# Mutating a nanobody against the sulfurtransferase TusA

The target is TusA from Alphaproteobacteria: MQKQLFDFTGLKCPLPVLKARRALKSMAIGQLAEITADDPAAPIDFQHFCETSGHMLEQQSEQDGLFTFLIRKSNE

The starting nanobody is: EVQLVESGGGLVQAGGSLRLSCAASGFTLSKYTMYWYRQAPGKEREWVAAIYGGVLTSYADSVKGRFTISRDNSKNTVYLQMNSLKPEDTAVYYCNVIEFDPDDGYLEYWGQGTQVTVSS

Co-folded model of the target and the binder:
Amino acid sequence: MQKQLFDFTGLKCPLPVLKARRALKSMAIGQLAEITADDPAAPIDFQHFCETSGHMLEQQSEQDGLFTFLIRKSNE
Amino acid sequence: EVQLVESGGGLVQAGGSLRLSCAASGFTLSKYTMYWYRQAPGKEREWVAAIYGGVLTSYADSVKGRFTISRDNSKNTVYLQMNSLKPEDTAVYYCNVIEFDPDDGYLEYWGQGTQVTVSS
Repeated sequence: MQKQLFDFTGLKCPLPVLKARRALKSMAIGQLAEITADDPAAPIDFQHFCETSGHMLEQQSEQDGLFTFLIRKSNE
Repeated sequence: EVQLVESGGGLVQAGGSLRLSCAASGFTLSKYTMYWYRQAPGKEREWVAAIYGGVLTSYADSVKGRFTISRDNSKNTVYLQMNSLKPEDTAVYYCNVIEFDPDDGYLEYWGQGTQVTVSS
């Protein structure tokens, strides 16, 4: 129950980040979100989001155009 | 009020270069990701490149190694240097920024676009 999964494939900027903002608002500090997206802009968008929000981007990976981001809820 | 104004488009032969500019007003560039998109006739809009802060950049695979995005904070302007242009780069190029509302909304700002035409 420590990791919540979010599938944002098919969504284009800014929707993956907007939905991630809303999801992390409802999560407890220390919980992990695993987010998948296939928008080519997702990697830079999530790096920007984590830097400005203060949540930790602990890992990102890509396979066949599918991106996965592991984001730790790190503040309120 | 946020405004974005693109310039620098034109007609160029294949293999040539162009430099596009996106002048921004009403916000500070360094706080946002700035994007370049393009749209060719009959096709959907396609992401080209993005820049966040001074050093974080990303590119679509179709333009990697040929296009370079950069910014000049003193002019509040983002640039797209396009080298080794191909006919398939022909499109209207738009710059874009997203501003997130504290109440979980967002605002999208788009320029009017600048036409790039690459002849073979």

Residues are numbered sequentially along each chain, without an antibody numbering scheme. All structures and binding effects here are predictions, and none has been measured.

The site has two neighboring parts. One comprises target loop residues C13 and P14 and the helix carrying L15, V17, L18, R21, R22 and K25, and is covered mainly by the nanobody's CDR3. The other runs from P40 into the helix carrying A41, I44, D45, Q47, H48 and E51, and meets CDR1, CDR2 and framework residue W47. Each mutant is built on and compared with the reference, the best design so far.

Mutant 1. I98G+F100Y sharply decreases predicted affinity. In the reference, CDR3 residue I98 rests on target P14, while F100 lies against P14, V17, L18 and R21. The mutant has no reliable pose. Glycine removes a hydrophobic side chain and tyrosine brings a hydroxyl to a mostly nonpolar patch, so either could be responsible.

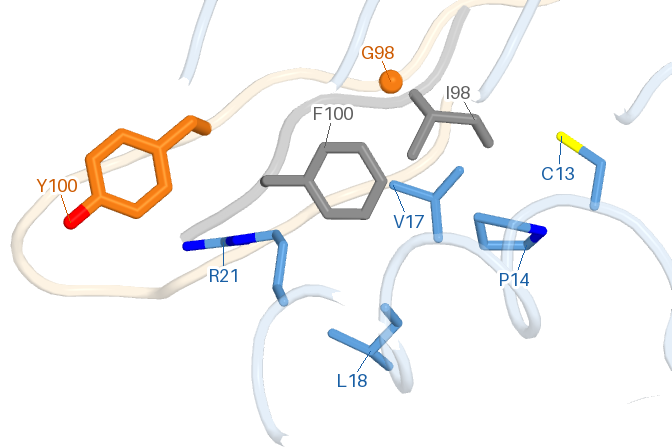
I98G+F100Y overlaid on the reference pose by target C13, P14, V17, L18 and R21, with old side chains gray, new ones orange and target residues blue. Each close-up shows one of several predicted models, with close polar atoms joined by dashes; the text counts only contacts that most of the models share.

Mutant 2. With I98F+D101S, predicted affinity increases. F98 keeps the contact with target P14 and also reaches C13. Nearby in CDR3, the backbone hydrogen bond from D101 to target R21 disappears, and S101 only grazes that arginine. Broader coverage by the ring plausibly helps, although the two effects cannot be separated. This mutant becomes the reference.

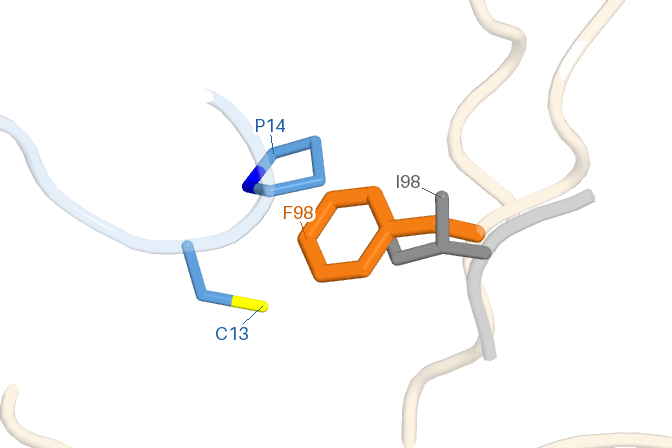
I98F beside target C13 and P14.

Mutant 3. Y35V+G105M is predicted to be very damaging. Binder Y35, in CDR1, normally packs against target C13 and D45 and hydrogen-bonds to D45, whereas G105 in CDR3 hardly meets target L18. No dependable pose emerges. Valine lacks tyrosine's reach and hydroxyl, a likely cost, but methionine may contribute too.

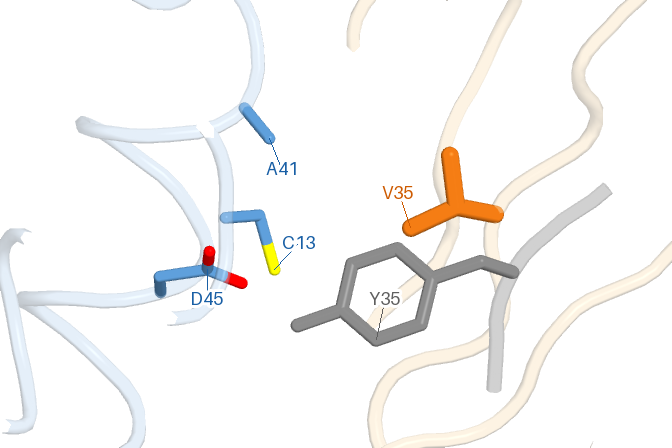
Y35V near target C13, A41 and D45.

Mutant 4. L56N, in CDR2, is predicted to be advantageous. Leucine packs against target I44 and Q47; asparagine only brushes them, while binder Y52 gains contact with Q47. A smaller, polar residue may suit the glutamine's surroundings and leave room for the tyrosine. L56N joins the reference.

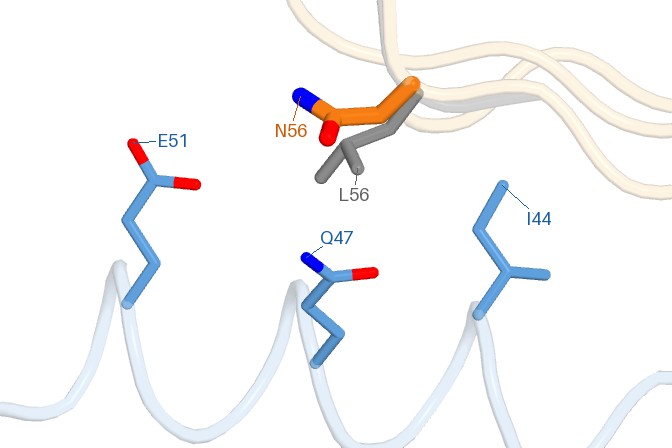
L56N with target I44, Q47 and E51.

Mutant 5. Predicted affinity decreases steeply with Y106S. This CDR3 tyrosine lies on target P14 and L18, and with serine the complex cannot be modelled confidently. A short, polar side chain presumably leaves these hydrophobic residues uncovered.

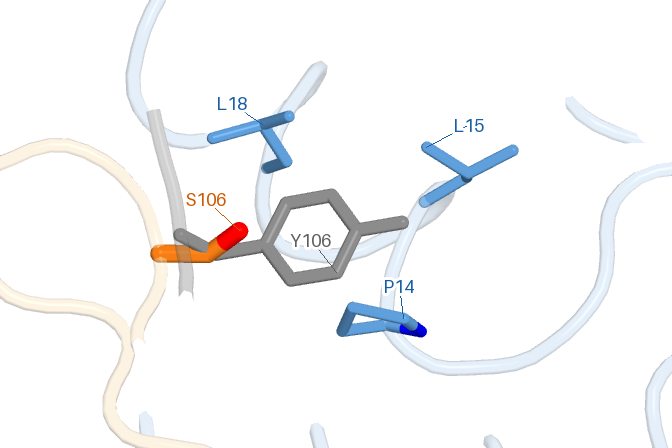
Y106S overlaid on the reference pose, near target P14, L15 and L18.

Mutant 6. F98D causes a large decrease in predicted affinity. The ring that covers target C13 and P14 gives way to a small carboxylate, and no credible pose remains. Burying a charge against this uncharged loop would probably be costly.

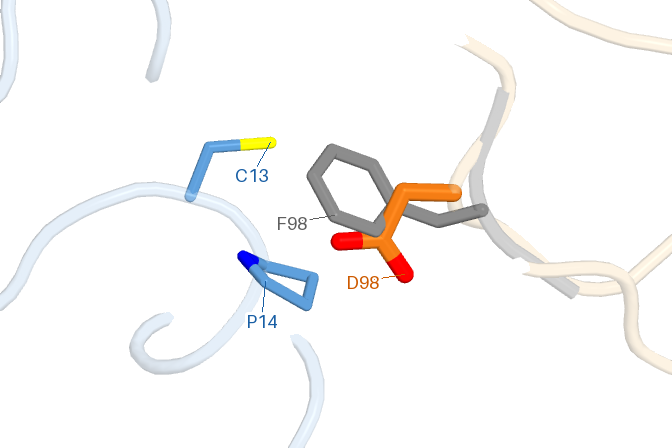
F98D overlaid on the reference pose, beside target C13 and P14.

Mutant 7. F98L is predicted to be highly damaging. Leucine preserves hydrophobic character opposite target C13 and P14, yet the pose is uncertain. Since isoleucine serves here in the starting design, a ring is not essential in every background; precise shape may matter as well as hydrophobicity.

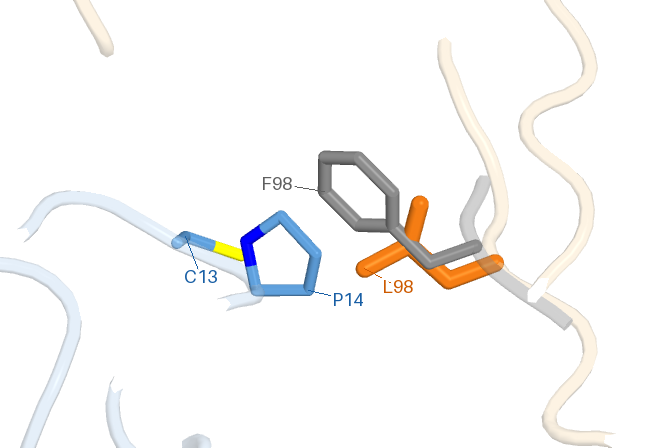
F98L next to target C13 and P14.

Mutant 8. For F98H+G105V, predicted affinity decreases greatly. Histidine offers target C13 and P14 a smaller, more polar ring, and valine adds a branched side chain where glycine skims target L18. Without a trustworthy pose or either mutation alone, the cause stays open.

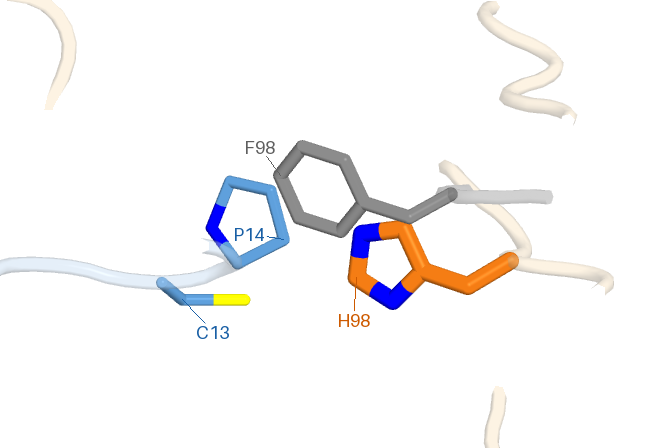
F98H facing target C13 and P14.

Mutant 9. S58D, in CDR2, strongly decreases predicted affinity. Serine sits against target I44, and the aspartate mutant yields no convincing pose. A charge beside isoleucine could be unwelcome, but that is a tentative reading with no modelled contacts to support it.

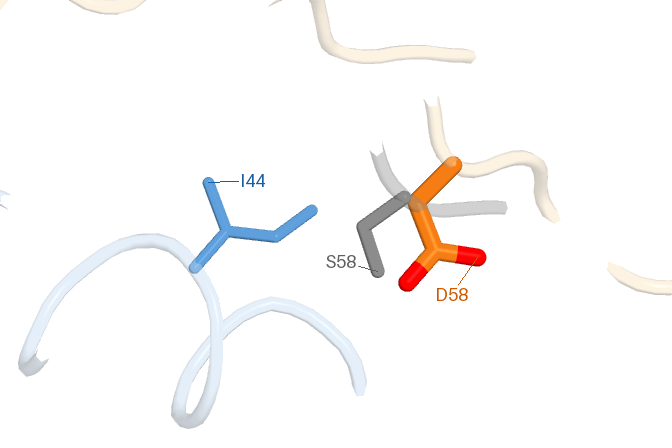
S58D beside target I44.

Mutant 10. G105W is predicted to be tolerated, leaving affinity about the same. Like glycine, tryptophan makes only marginal contact with target L18, though binder P102 gains a backbone hydrogen bond to target K25. The position evidently has room for bulk without rewarding it. The reference keeps G105.

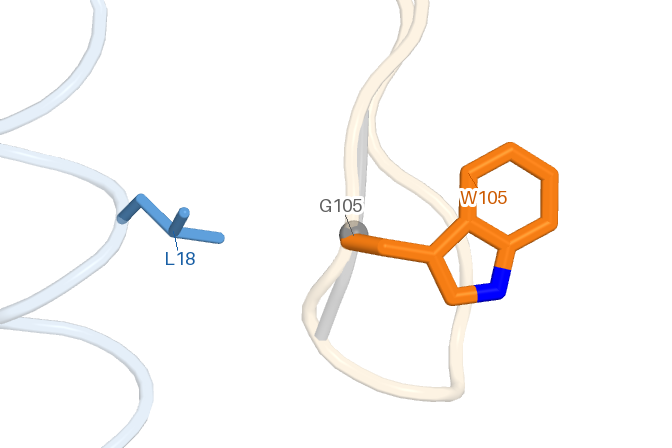
G105W near target L18.

Mutant 11. Y35K is predicted to be severely damaging. Lysine forms a salt bridge with target D45 in place of tyrosine's hydrogen bond and its packing on C13 and D45. CDR3 contacts also change: F98 trades target C13 for V17, F100 trades P14 for F49, and a backbone hydrogen bond from D104 to target R22 gives way to one from G105 to R21. Charge pairing apparently cannot replace the ring's fit.

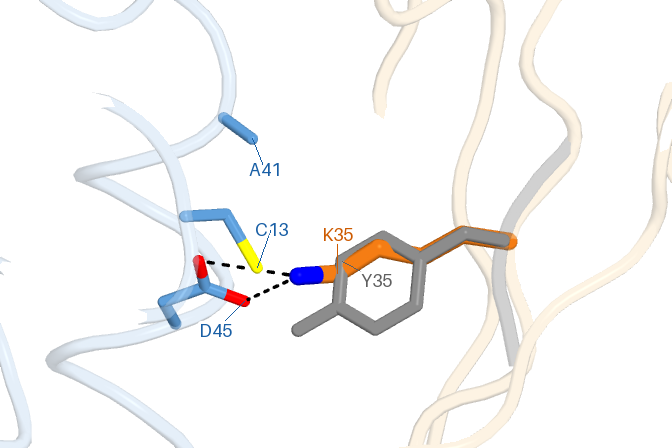
Y35K among target C13, A41 and D45.

Mutant 12. With Y52T, predicted affinity decreases. This CDR2 tyrosine stretches across target I44, Q47 and H48 and hydrogen-bonds to E51. Threonine retains only I44, and seems too short to follow the helix further.

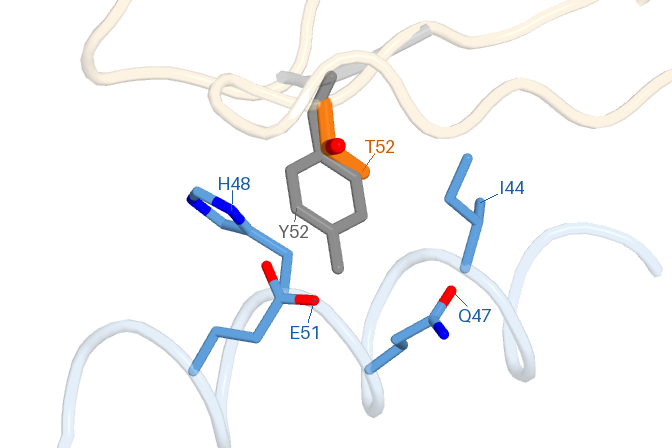
Y52T with target I44, Q47, H48 and E51.

Mutant 13. Y35I brings a major decrease in predicted affinity. Isoleucine is hydrophobic but cannot reproduce tyrosine's hydrogen bond to target D45, and the model settles on no clear pose. Together with Y35K, this suggests that the position needs both a ring against target C13 and a donor for D45.

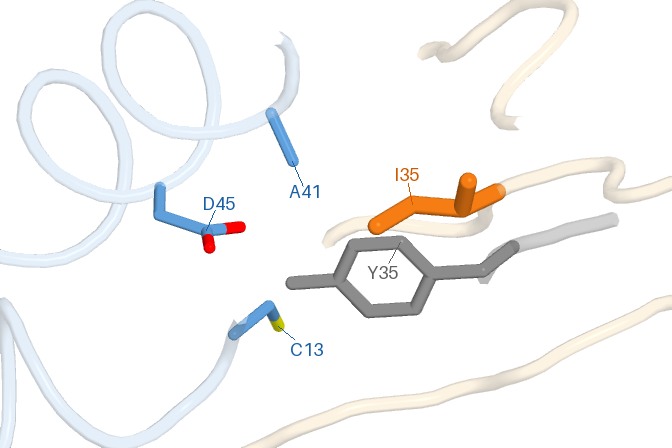
Y35I near target C13, A41 and D45.

Mutant 14. Predicted affinity decreases substantially with Y52Q. Glutamine still contacts target I44 and H48 and hydrogen-bonds to H48 and E51. However, packing on Q47 is gone, and binder T33 loses its own hydrogen bond to H48. Polar contacts appear to be a poor substitute for the broad aromatic face.

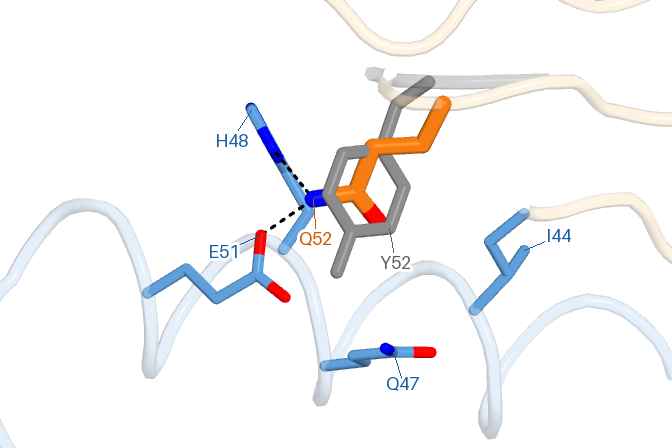
Y52Q alongside target I44, Q47, H48 and E51.

Mutant 15. T33I, in CDR1, greatly increases predicted affinity. Threonine's hydrogen bond to target H48 is exchanged for isoleucine packing against D45 and H48. Even polar residues offer surfaces to pack on, and filling the space beside them is probably worth more than that bond. T33I is carried into the reference.

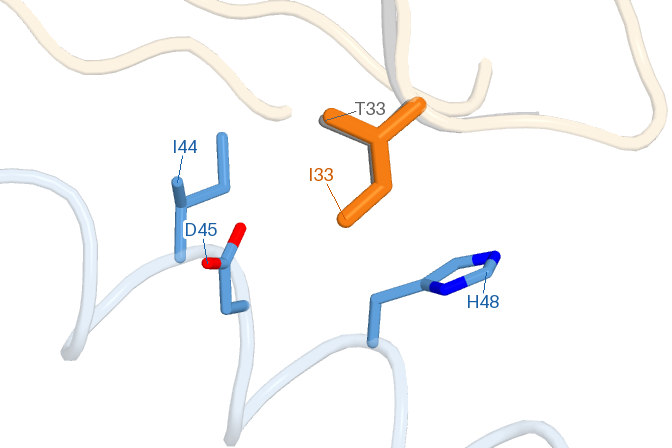
T33I with target I44, D45 and H48.

Mutant 16. S58D, now on the reference containing I33, is predicted to be neutral. Aspartate rests against target I44 just as serine does. The same mutation is predicted to be very damaging in mutant 9, so its effect depends on the background. Perhaps I33 steadies the interface, but the contacts do not explain the difference. S58 stays.

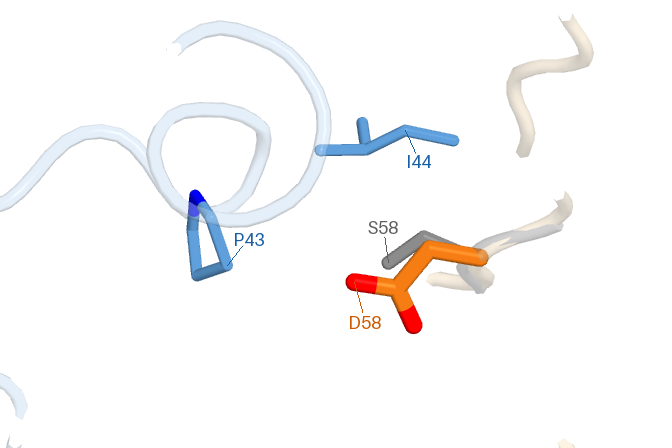
S58D near target P43 and I44.

Mutant 17. Y52L is predicted to be strongly damaging. In this reference, tyrosine packs along target I44, Q47, H48 and E51 and hydrogen-bonds to Q47 and E51. Leucine keeps only I44 and H48. New packing of binder I33 on target I44, and of binder D104 on target K25, does not compensate. Tyrosine's combination of ring and distant hydroxyl seems hard to replace.

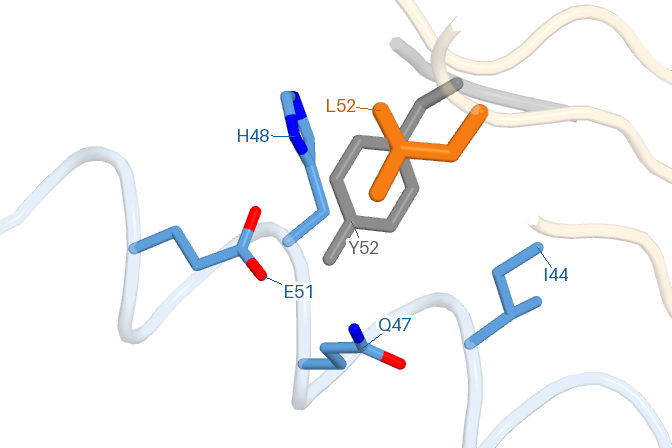
Y52L by target I44, Q47, H48 and E51.

The best design overall is mutant 15, which carries T33I+L56N+I98F+D101S. It has a confidently modelled interface and much higher predicted affinity than the starting nanobody.

Its sequence is: EVQLVESGGGLVQAGGSLRLSCAASGFTLSKYIMYWYRQAPGKEREWVAAIYGGVNTSYADSVKGRFTISRDNSKNTVYLQMNSLKPEDTAVYYCNVFEFSPDDGYLEYWGQGTQVTVSS

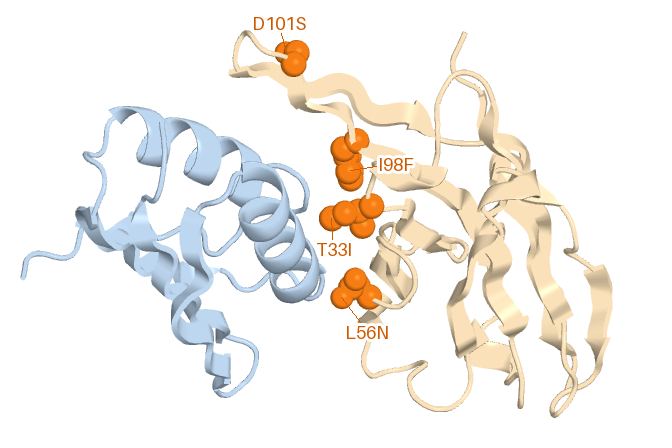
The final complex, with TusA pale blue, the nanobody pale orange and the side chains that differ from the start as orange spheres.

The predictions favor aromatic cover for the hydrophobic patch around target P14. Binder F98 covers C13 and P14, F100 spans P14, V17, L18 and R21, and Y106 lies on P14, L15 and L18. At the edge, binder D104 forms a salt bridge with target K25 and a backbone hydrogen bond to R22. The support for F98 and Y106 comes from single mutations; that for F100 and D104 rests mainly on their modelled contacts.

Along the other helix, the predictions favor close packing with well-placed polar groups. Binder Y35 supplies a ring and a hydroxyl for target D45, and Y52 does the same for Q47 and E51. Position 33 prefers hydrophobic isoleucine against D45 and H48, and position 56 prefers asparagine, which hydrogen-bonds to Q47 in the final model. Binder W47 covers target P40 and A41, while the small A50 and S58 sit against I44.

The changes to avoid are those that remove the rings at binder positions 35, 52, 98 and 106, even in exchange for a salt bridge or a new hydrogen bond. Tryptophan at 105 brings no predicted gain, and aspartate at 58 is at best neutral.